# Shaping a minibinder against a fungal acyl-CoA N-acyltransferase

The starting design is a helical minibinder of 71 residues, set against an acyl-CoA N-acyltransferase from Polyporales fungi.

Target sequence: MTDPNFYIESPRLYLSYFQPALDTHCDFLVELWNSPEFIRDATGGAGTSIKDREAARTRLATFAAAHERNGYGIFLVSLKPADAAPADADADVPFQEKLARAKLIGTVSLLRGTSPTAYKAPDLGFAILPEEMRKGYAREAAQTLLAWAKRERGVDVALGFTGPKNAGSNGLFRSLGFQDCGVHTLVEFGGDEAAVWVSPGAHTDLSVYGI

Starting binder: MKEIIKELKGIKDPKKQRERIAELFKEIAENRKDIFAYDVFAAALKKHLGLTDKEILEIQKMAVELIYASN

Predicted structure:
């Protein structure tokens, strides 16, 4: 089981595990995954099946499997209050107290399949509440997760998959220094076309990732 | 998906069919293919087997139990 007290910290953010037992985390997922921007950008307009608290609770309970198998998965992104102490100054404060004062604002993820045909590097994902967009939080969360994953989980390569016309996500990958590898058909994701991004310095011959 | 739906329609015992669907949801949760594979599979269950949202949620709860039992 994932430890609810584990977190990764950046200057403004905490990255932590979702807690299915907490109604506030369930309600947050409903809010995020039903925002118009999320529906447009992450689902292509189709939306999700996560319409109420109990559907969200059931879905959140499934997130732990990736964390246990891969050492990474979907992280909850929360924003520190404006008066938060520097990290060294509150090192003795329990994380649940820090989280209670934070605003839940989104998710950041590294995801990878385990089947023999899965793509051979994890892909970076992110979503931020509409009112918190364009403040640099997705970029900060992604940079923090990628640095942590490289250092603590040996993740040397990350992929990005974006809708080709999704200017916001494309801009984020560009700002992270990801290499634009053009549009490809993602057979393992049902055959949809996507812009494929590869982390800085990684091999750009996509066949090495199974693409 | 066609082959999965064909398999499920071939299971005549409703209890065994639901158990198989729960195993498939567990596989989706454990094997990253697409973050919204739950929605795709849930939609196929509604379209081709006539399951309701409530029935699907109950099966998804069974899948959660399977995940925890295997870990």
């Amino acid at each position: 089981m994932t430890d609810p007290n584990f977190y990764i910290e950046s200057p403004r953010l905490y990255l932590s595990y979702f807690q299915p037992a907490l109604d506030t985390h369930c309600d947050f997922l409903v809010e995020l995954w039903n925002s118009p921007e999320f529906i447009r950008d992450a689902t292509g307009g189709a939306g999700t099946s996560i319409k109420d608290r109990e559907a969200a609770r059931t879905r959140l309970a499934t997130f732990a499997a990736a964390h246990e198998r891969n050492g990474y998965g979907i992280f909850l992104v929360s924003l520190k209050p404006a008066d938060a102490a520097p990290a060294d100054a509150d090192a003795d404060v329990p994380f649940q107290e820090k989280l209670a004062r934070a605003k839940l604002i989104g998710t950041v993820s590294l995801l990878r399949g385990t089947s023999p045909t899965a793509y051979k590097a994890p892909d970076l994902g992110f979503a931020i509440l509409p009112e918190e967009m364009r403040k640099g939080y997705a970029r900060e969360a992604a940079q923090t997760l990628l640095a942590w994953a490289k250092r603590e989980r040996g993740v040397d390569v990350a992929l990005g998959f974006t809708g080709p016309k999704n200017a916001g996500s494309n801009g984020l990958f560009r700002s992270l220094g990801f290499q634009d590898c053009g549009v490809h058909t993602l057979v393992e994701f049902g055959g949809d076309e996507a812009a494929v991004w590869v982390s800085p310095g990684a091999h750009t011959d996509l066949s090495v990732y199974g693409i | 998906m066609k082959e999965i739906i064909k398999e499920l329609k071939g299971i005549k015992d409703p209890k065994k069919q639901r158990e198989r669907i729960a195993e498939l949801f567990k596989e989706i949760a454990e094997n990253r293919k697409d973050i919204f594979a739950y929605d795709v599979f849930a939609a196929a269950l509604k379209k081709h087997l006539g399951l309701t949202d409530k029935e699907i949620l109950e099966i998804q709860k069974m899948a959660v139990e399977l995940i925890y039992a295997s870990n």

The binder's middle loop and third helix meet a largely hydrophobic target surface: I35 rests on target W33 and L111, and F36 on target W33, F38, A42, T43 and T48. Nearby, binder D39 hydrogen-bonds to target S49, binder N31 to target T114, and binder R32 forms a salt bridge with target D123. The binder's fourth helix lies along the target helix bearing T58, A61 and T62.

All structures and binding outcomes here come from computation, not experiment. Each candidate makes replacements in the binder and is compared with the incumbent, the best design so far.

## E30L

What happens when E30, in the second helix, becomes leucine? Predicted affinity holds about level, and the incumbent stays. Either side chain only grazes target A65, R69 and T114, so the leucine probably finds little surface to bury.

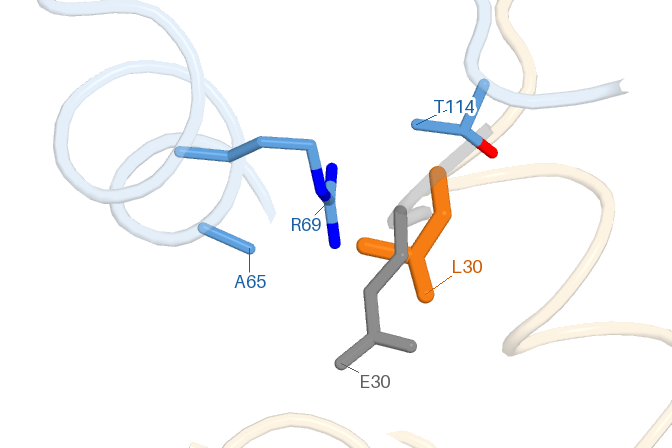
E30L beside target A65, R69 and T114, with the old side chain gray, the new one orange and target residues blue. Here and below, any dashes link polar atoms that lie close in one sampled model; the text goes by what most predictions agree on, which may be fewer bonds.

## D39V

How does the third helix take D39V? Predicted affinity falls sharply. Aspartate hydrogen-bonds to the side chain and backbone of target S49, which valine's hydrocarbon side chain cannot do. The candidate cannot be placed reliably on the target, so its own contacts are unknown.

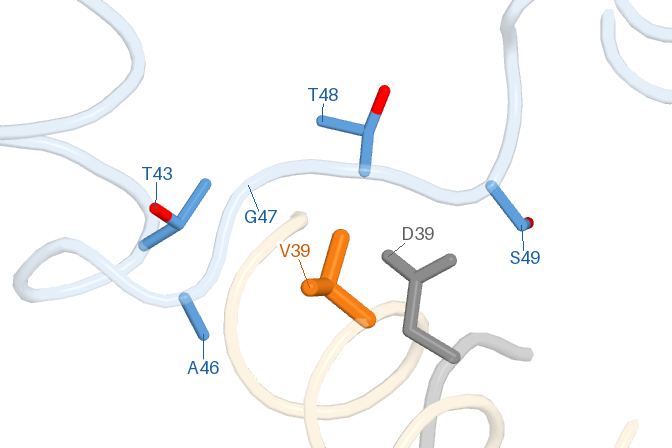
D39V with target T43, A46, G47, T48 and S49.

## K33H and V64S

What comes of pairing K33H in the loop with V64S in the fourth helix? Together they bring a steep fall in predicted affinity. Lysine hardly reaches the target, whereas histidine hydrogen-bonds to target D123 and the backbone of L111 and G113. Serine, however, gives up valine's packing on target T58 and A61, and binder Y68 loses its hydrogen bond to A61. A loosened helix may outweigh the new bonds, though neither replacement is tested alone.

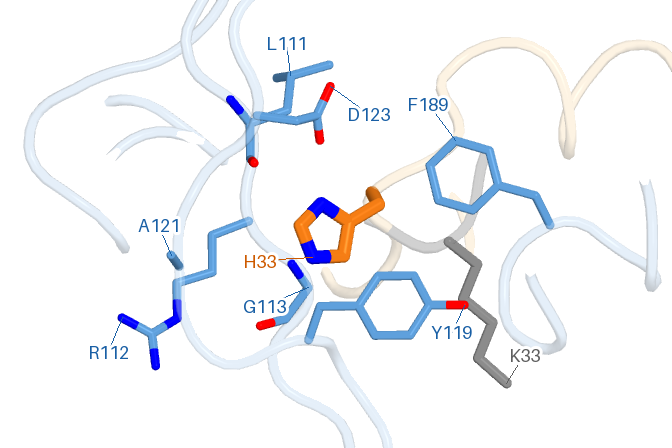
K33H among target L111, R112, G113, Y119, A121, D123 and F189.

## D39H

Can histidine stand in for aspartate, as D39H? Predicted affinity drops far below the incumbent's. Histidine keeps the hydrogen bonds to target S49, but binder I35 loses target R59 and L111, and binder F36 loses target W33. Hydrogen bonding alone seems insufficient here; aspartate's compact shape or negative charge may matter too.

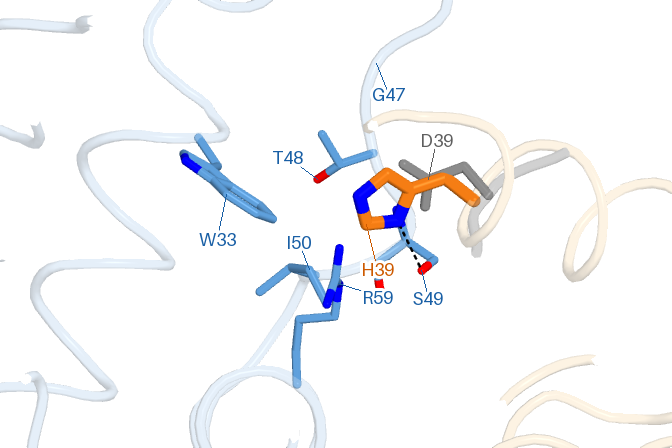
D39H with target W33, G47, T48, S49, I50 and R59.

## K61M

What does K61M do in the fourth helix? It lowers predicted affinity sharply. Both residues merely brush target T58, and binder N31 even gains a hydrogen bond to the backbone of target S115. The contacts leave this fall unexplained.

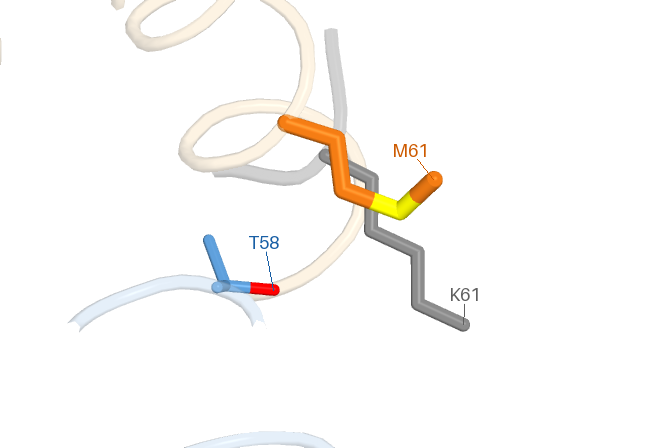
K61M next to target T58.

## E30S and V64L

How do E30S and V64L fare together? Predicted affinity falls. The backbone of S30 bonds to target R69, and L64 extends valine's packing to target T62. Meanwhile binder I67 leaves T62, and binder D39 loses its bond to the target S49 backbone while pairing with R59. Leucine may be displacing a neighbour, but the two effects cannot be separated.

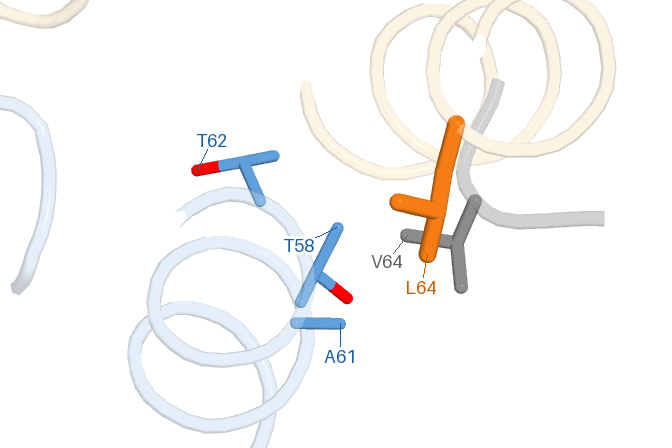
V64L against target T58, A61 and T62.

## K33E and I35L

What follows from two loop replacements, K33E and I35L? Predicted affinity rises, and this candidate becomes the incumbent. Unlike the loosely placed lysine, E33 packs against target G113, A118, Y119 and F189 and hydrogen-bonds to the Y119 backbone, despite the like charge of target E188 nearby. L35 keeps target W33 and L111 and adds I74, though its backbone bond to R59 goes. A better seated loop plausibly explains the gain, which belongs to the pair.

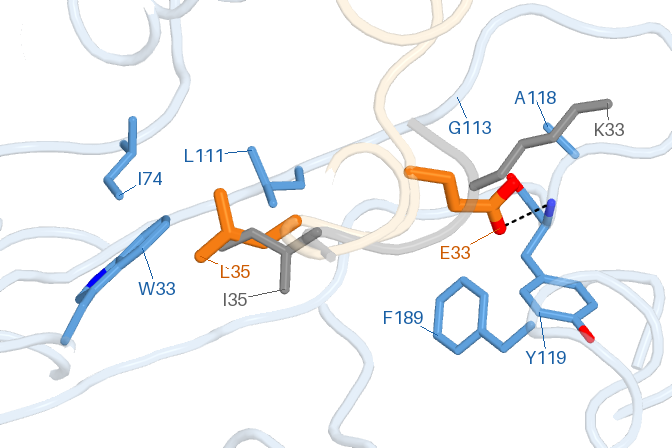
K33E and I35L with target W33, I74, L111, G113, A118, Y119 and F189.

## F36W

What does the larger ring of F36W bring to the third helix? A fall in predicted affinity. Phenylalanine nestles against target W33, F38, A42 and T48, while tryptophan holds no lasting contact. Binder E33 also loses its bond to target Y119. The indole appears to fit this hydrophobic patch less well.

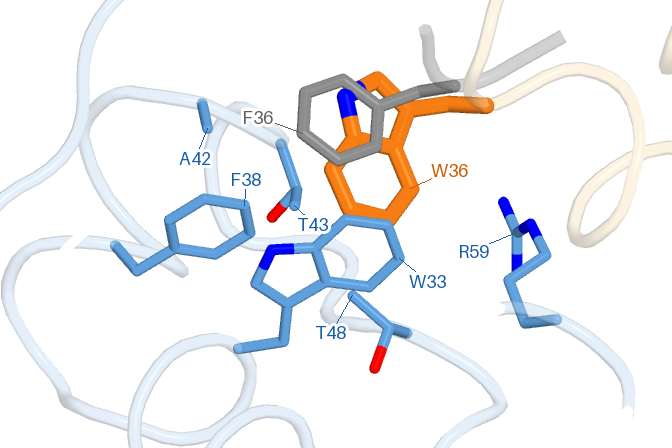
F36W with target W33, F38, A42, T43, T48 and R59.

## R32G

What if R32G removes a loop side chain altogether? Predicted affinity rises, and the incumbent now carries R32G, K33E and I35L. In the previous incumbent, arginine hydrogen-bonds to target T62 and packs on F63; glycine only skims target L111 and R112. Yet binder N31 gains a bond to the target T114 backbone, and binder L35 regains its backbone bond to target R59, although it leaves I74 and L111. Glycine's small size and flexibility may let the loop settle more comfortably.

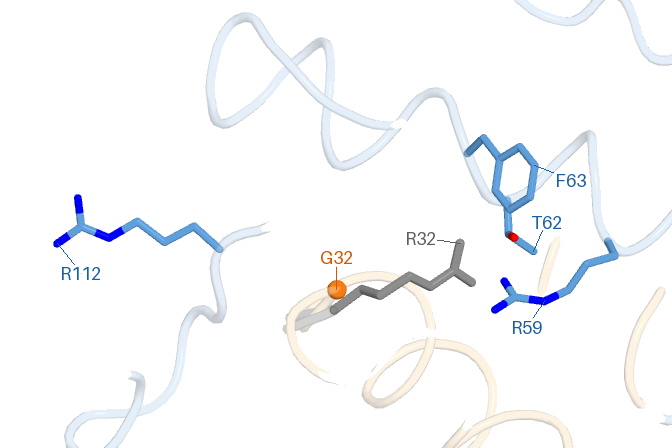
R32G near target R59, T62, F63 and R112.

## D39W

How does an aromatic replacement, D39W, compare? Predicted affinity falls a long way. Tryptophan spreads over target W33, F38, T43, T48 and S49 but forfeits the hydrogen bonds to S49, and binder F36 loses target W33 and T43. It seems to compete for F36's surface, and like valine and histidine it lacks aspartate's carboxylate.

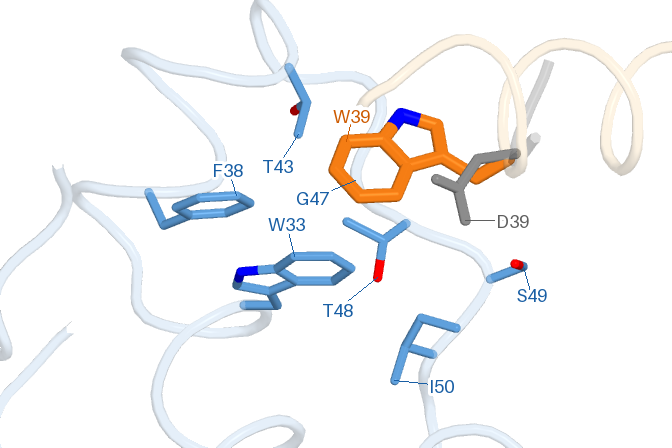
D39W with target W33, F38, T43, G47, T48, S49 and I50.

## N31S and D34E

What do two conservative replacements, N31S and D34E, amount to? Predicted affinity goes down. Serine loses asparagine's hydrogen bonds to target T114 and R69, while E34 rests on target F189 just as aspartate does. Binder D39 also loses its bonds to target S49. The shorter serine is a plausible cause, though it is not isolated.

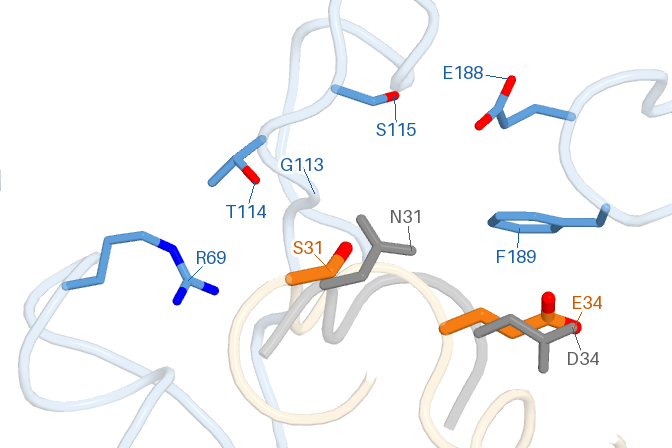
N31S and D34E with target R69, G113, T114, S115, E188 and F189.

## E30K and E33K

What results from reversing two charges with E30K and E33K? Predicted affinity falls steeply. Position 30 keeps its backbone bond to target R69. K33 forms a salt bridge with target E188 but gives up glutamate's packing on target A118 and F189 and its bond to the Y119 backbone. This suggests that fit matters more than matching E188's charge, although E30K may contribute.

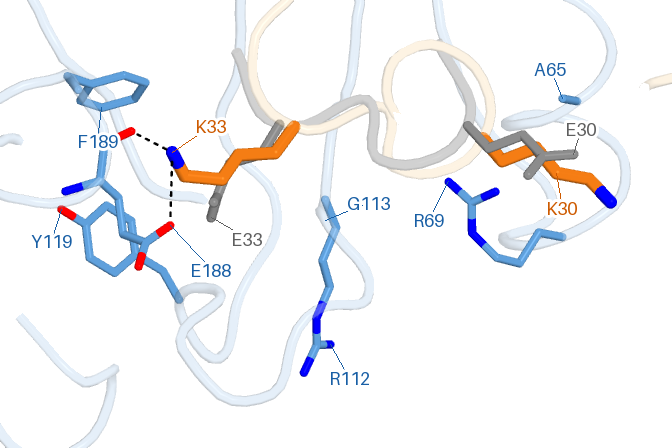
E33K and E30K with target A65, R69, R112, G113, Y119, E188 and F189.

## N31H

Where does N31H, in the second helix, leave the design? Lower in predicted affinity. Histidine still hydrogen-bonds to target T114, but the backbone bond to target R69 disappears. Serine also loses that bond, so asparagine may be best sized to link the two target sites.

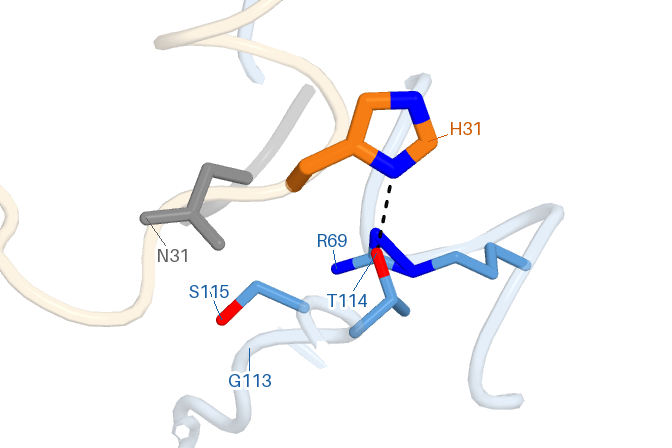
N31H with target R69, G113, T114 and S115.

## E30L with the altered loop

Does E30L behave differently on the present incumbent? Predicted affinity is again essentially unchanged, and glutamate stays. Position 30 bonds to target R69 through its backbone, which leucine supplies equally well.

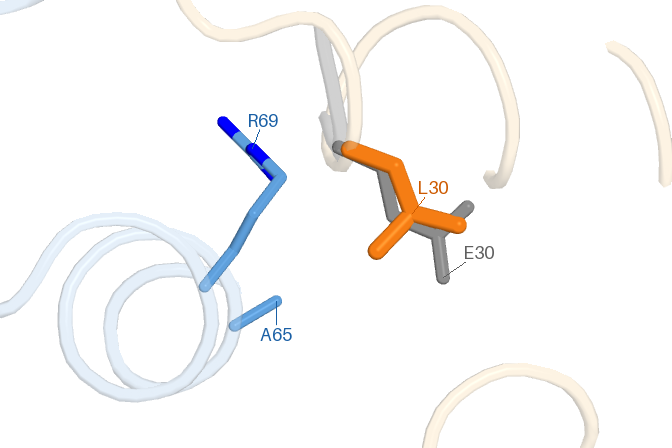
E30L beside target A65 and R69.

## Q60Y

How does the fourth helix respond to Q60Y? With a large fall in predicted affinity. Glutamine scarcely meets target T58, whereas tyrosine packs on target T58, R59 and T62. But binder V64 loses target T58 and A61, and binder I67 loses target T62, so the ring may wedge the helices apart.

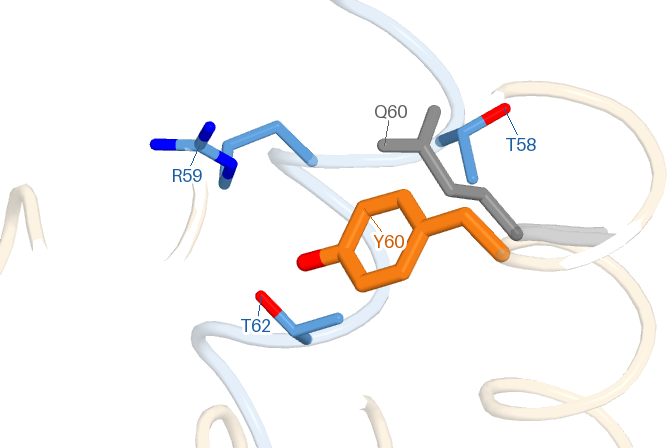
Q60Y against target T58, R59 and T62.

## F36W and Q60M

And when F36W is combined with Q60M? Predicted affinity falls sharply. Tryptophan now touches target W33, F38 and T48 but misses A42 and T43, which phenylalanine reaches. Methionine packs on target T58, while binder L35 shifts from target W33 to L111. The result agrees with the earlier F36W candidate, but methionine's share is unknown.

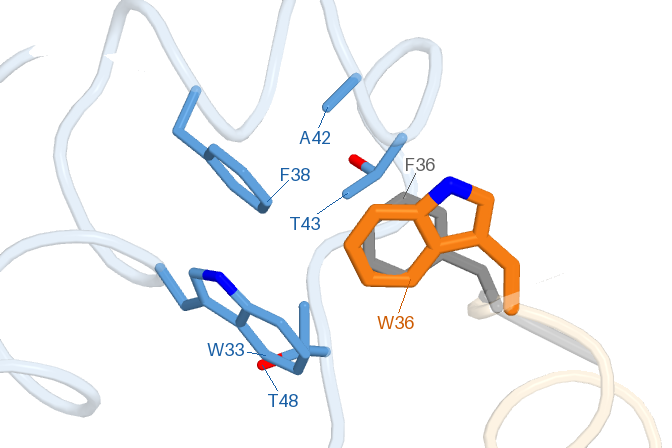
F36W with target W33, F38, A42, T43 and T48.

## The resulting design

The best design carries R32G, K33E and I35L. Its predicted affinity is far above the starting design's, and its interface is modelled with confidence.

Final binder: MKEIIKELKGIKDPKKQRERIAELFKEIAENGEDLFAYDVFAAALKKHLGLTDKEILEIQKMAVELIYASN

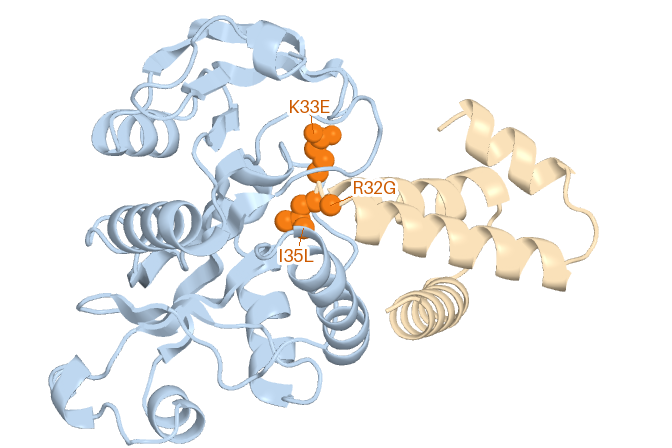
The whole final complex, with the target pale blue, the binder pale orange and side chains that differ from the start as orange spheres.

## What this target wants from a binder

The predictions favor phenylalanine at binder position 36, against target W33, F38 and A42, and aspartate at 39, bonded to target S49. Asparagine at 31 links target R69 and T114. In the loop, they favor glycine at 32 and, as a pair, glutamate at 33 by the target Y119 backbone and leucine at 35 on target W33. Binder L57, V64, I67 and Y68 line the target helix, with valine preferred at 64 in the combinations tried. Position 30 accepts glutamate or leucine.

They argue against tryptophan at 36, valine or rings at 39, histidine at 31, tyrosine at 60 and methionine at 61. Extra contacts are no guarantee: a salt bridge from binder D39 to target R59 appears whether predicted affinity rises or falls, and larger side chains often gain surface while their neighbours lose it.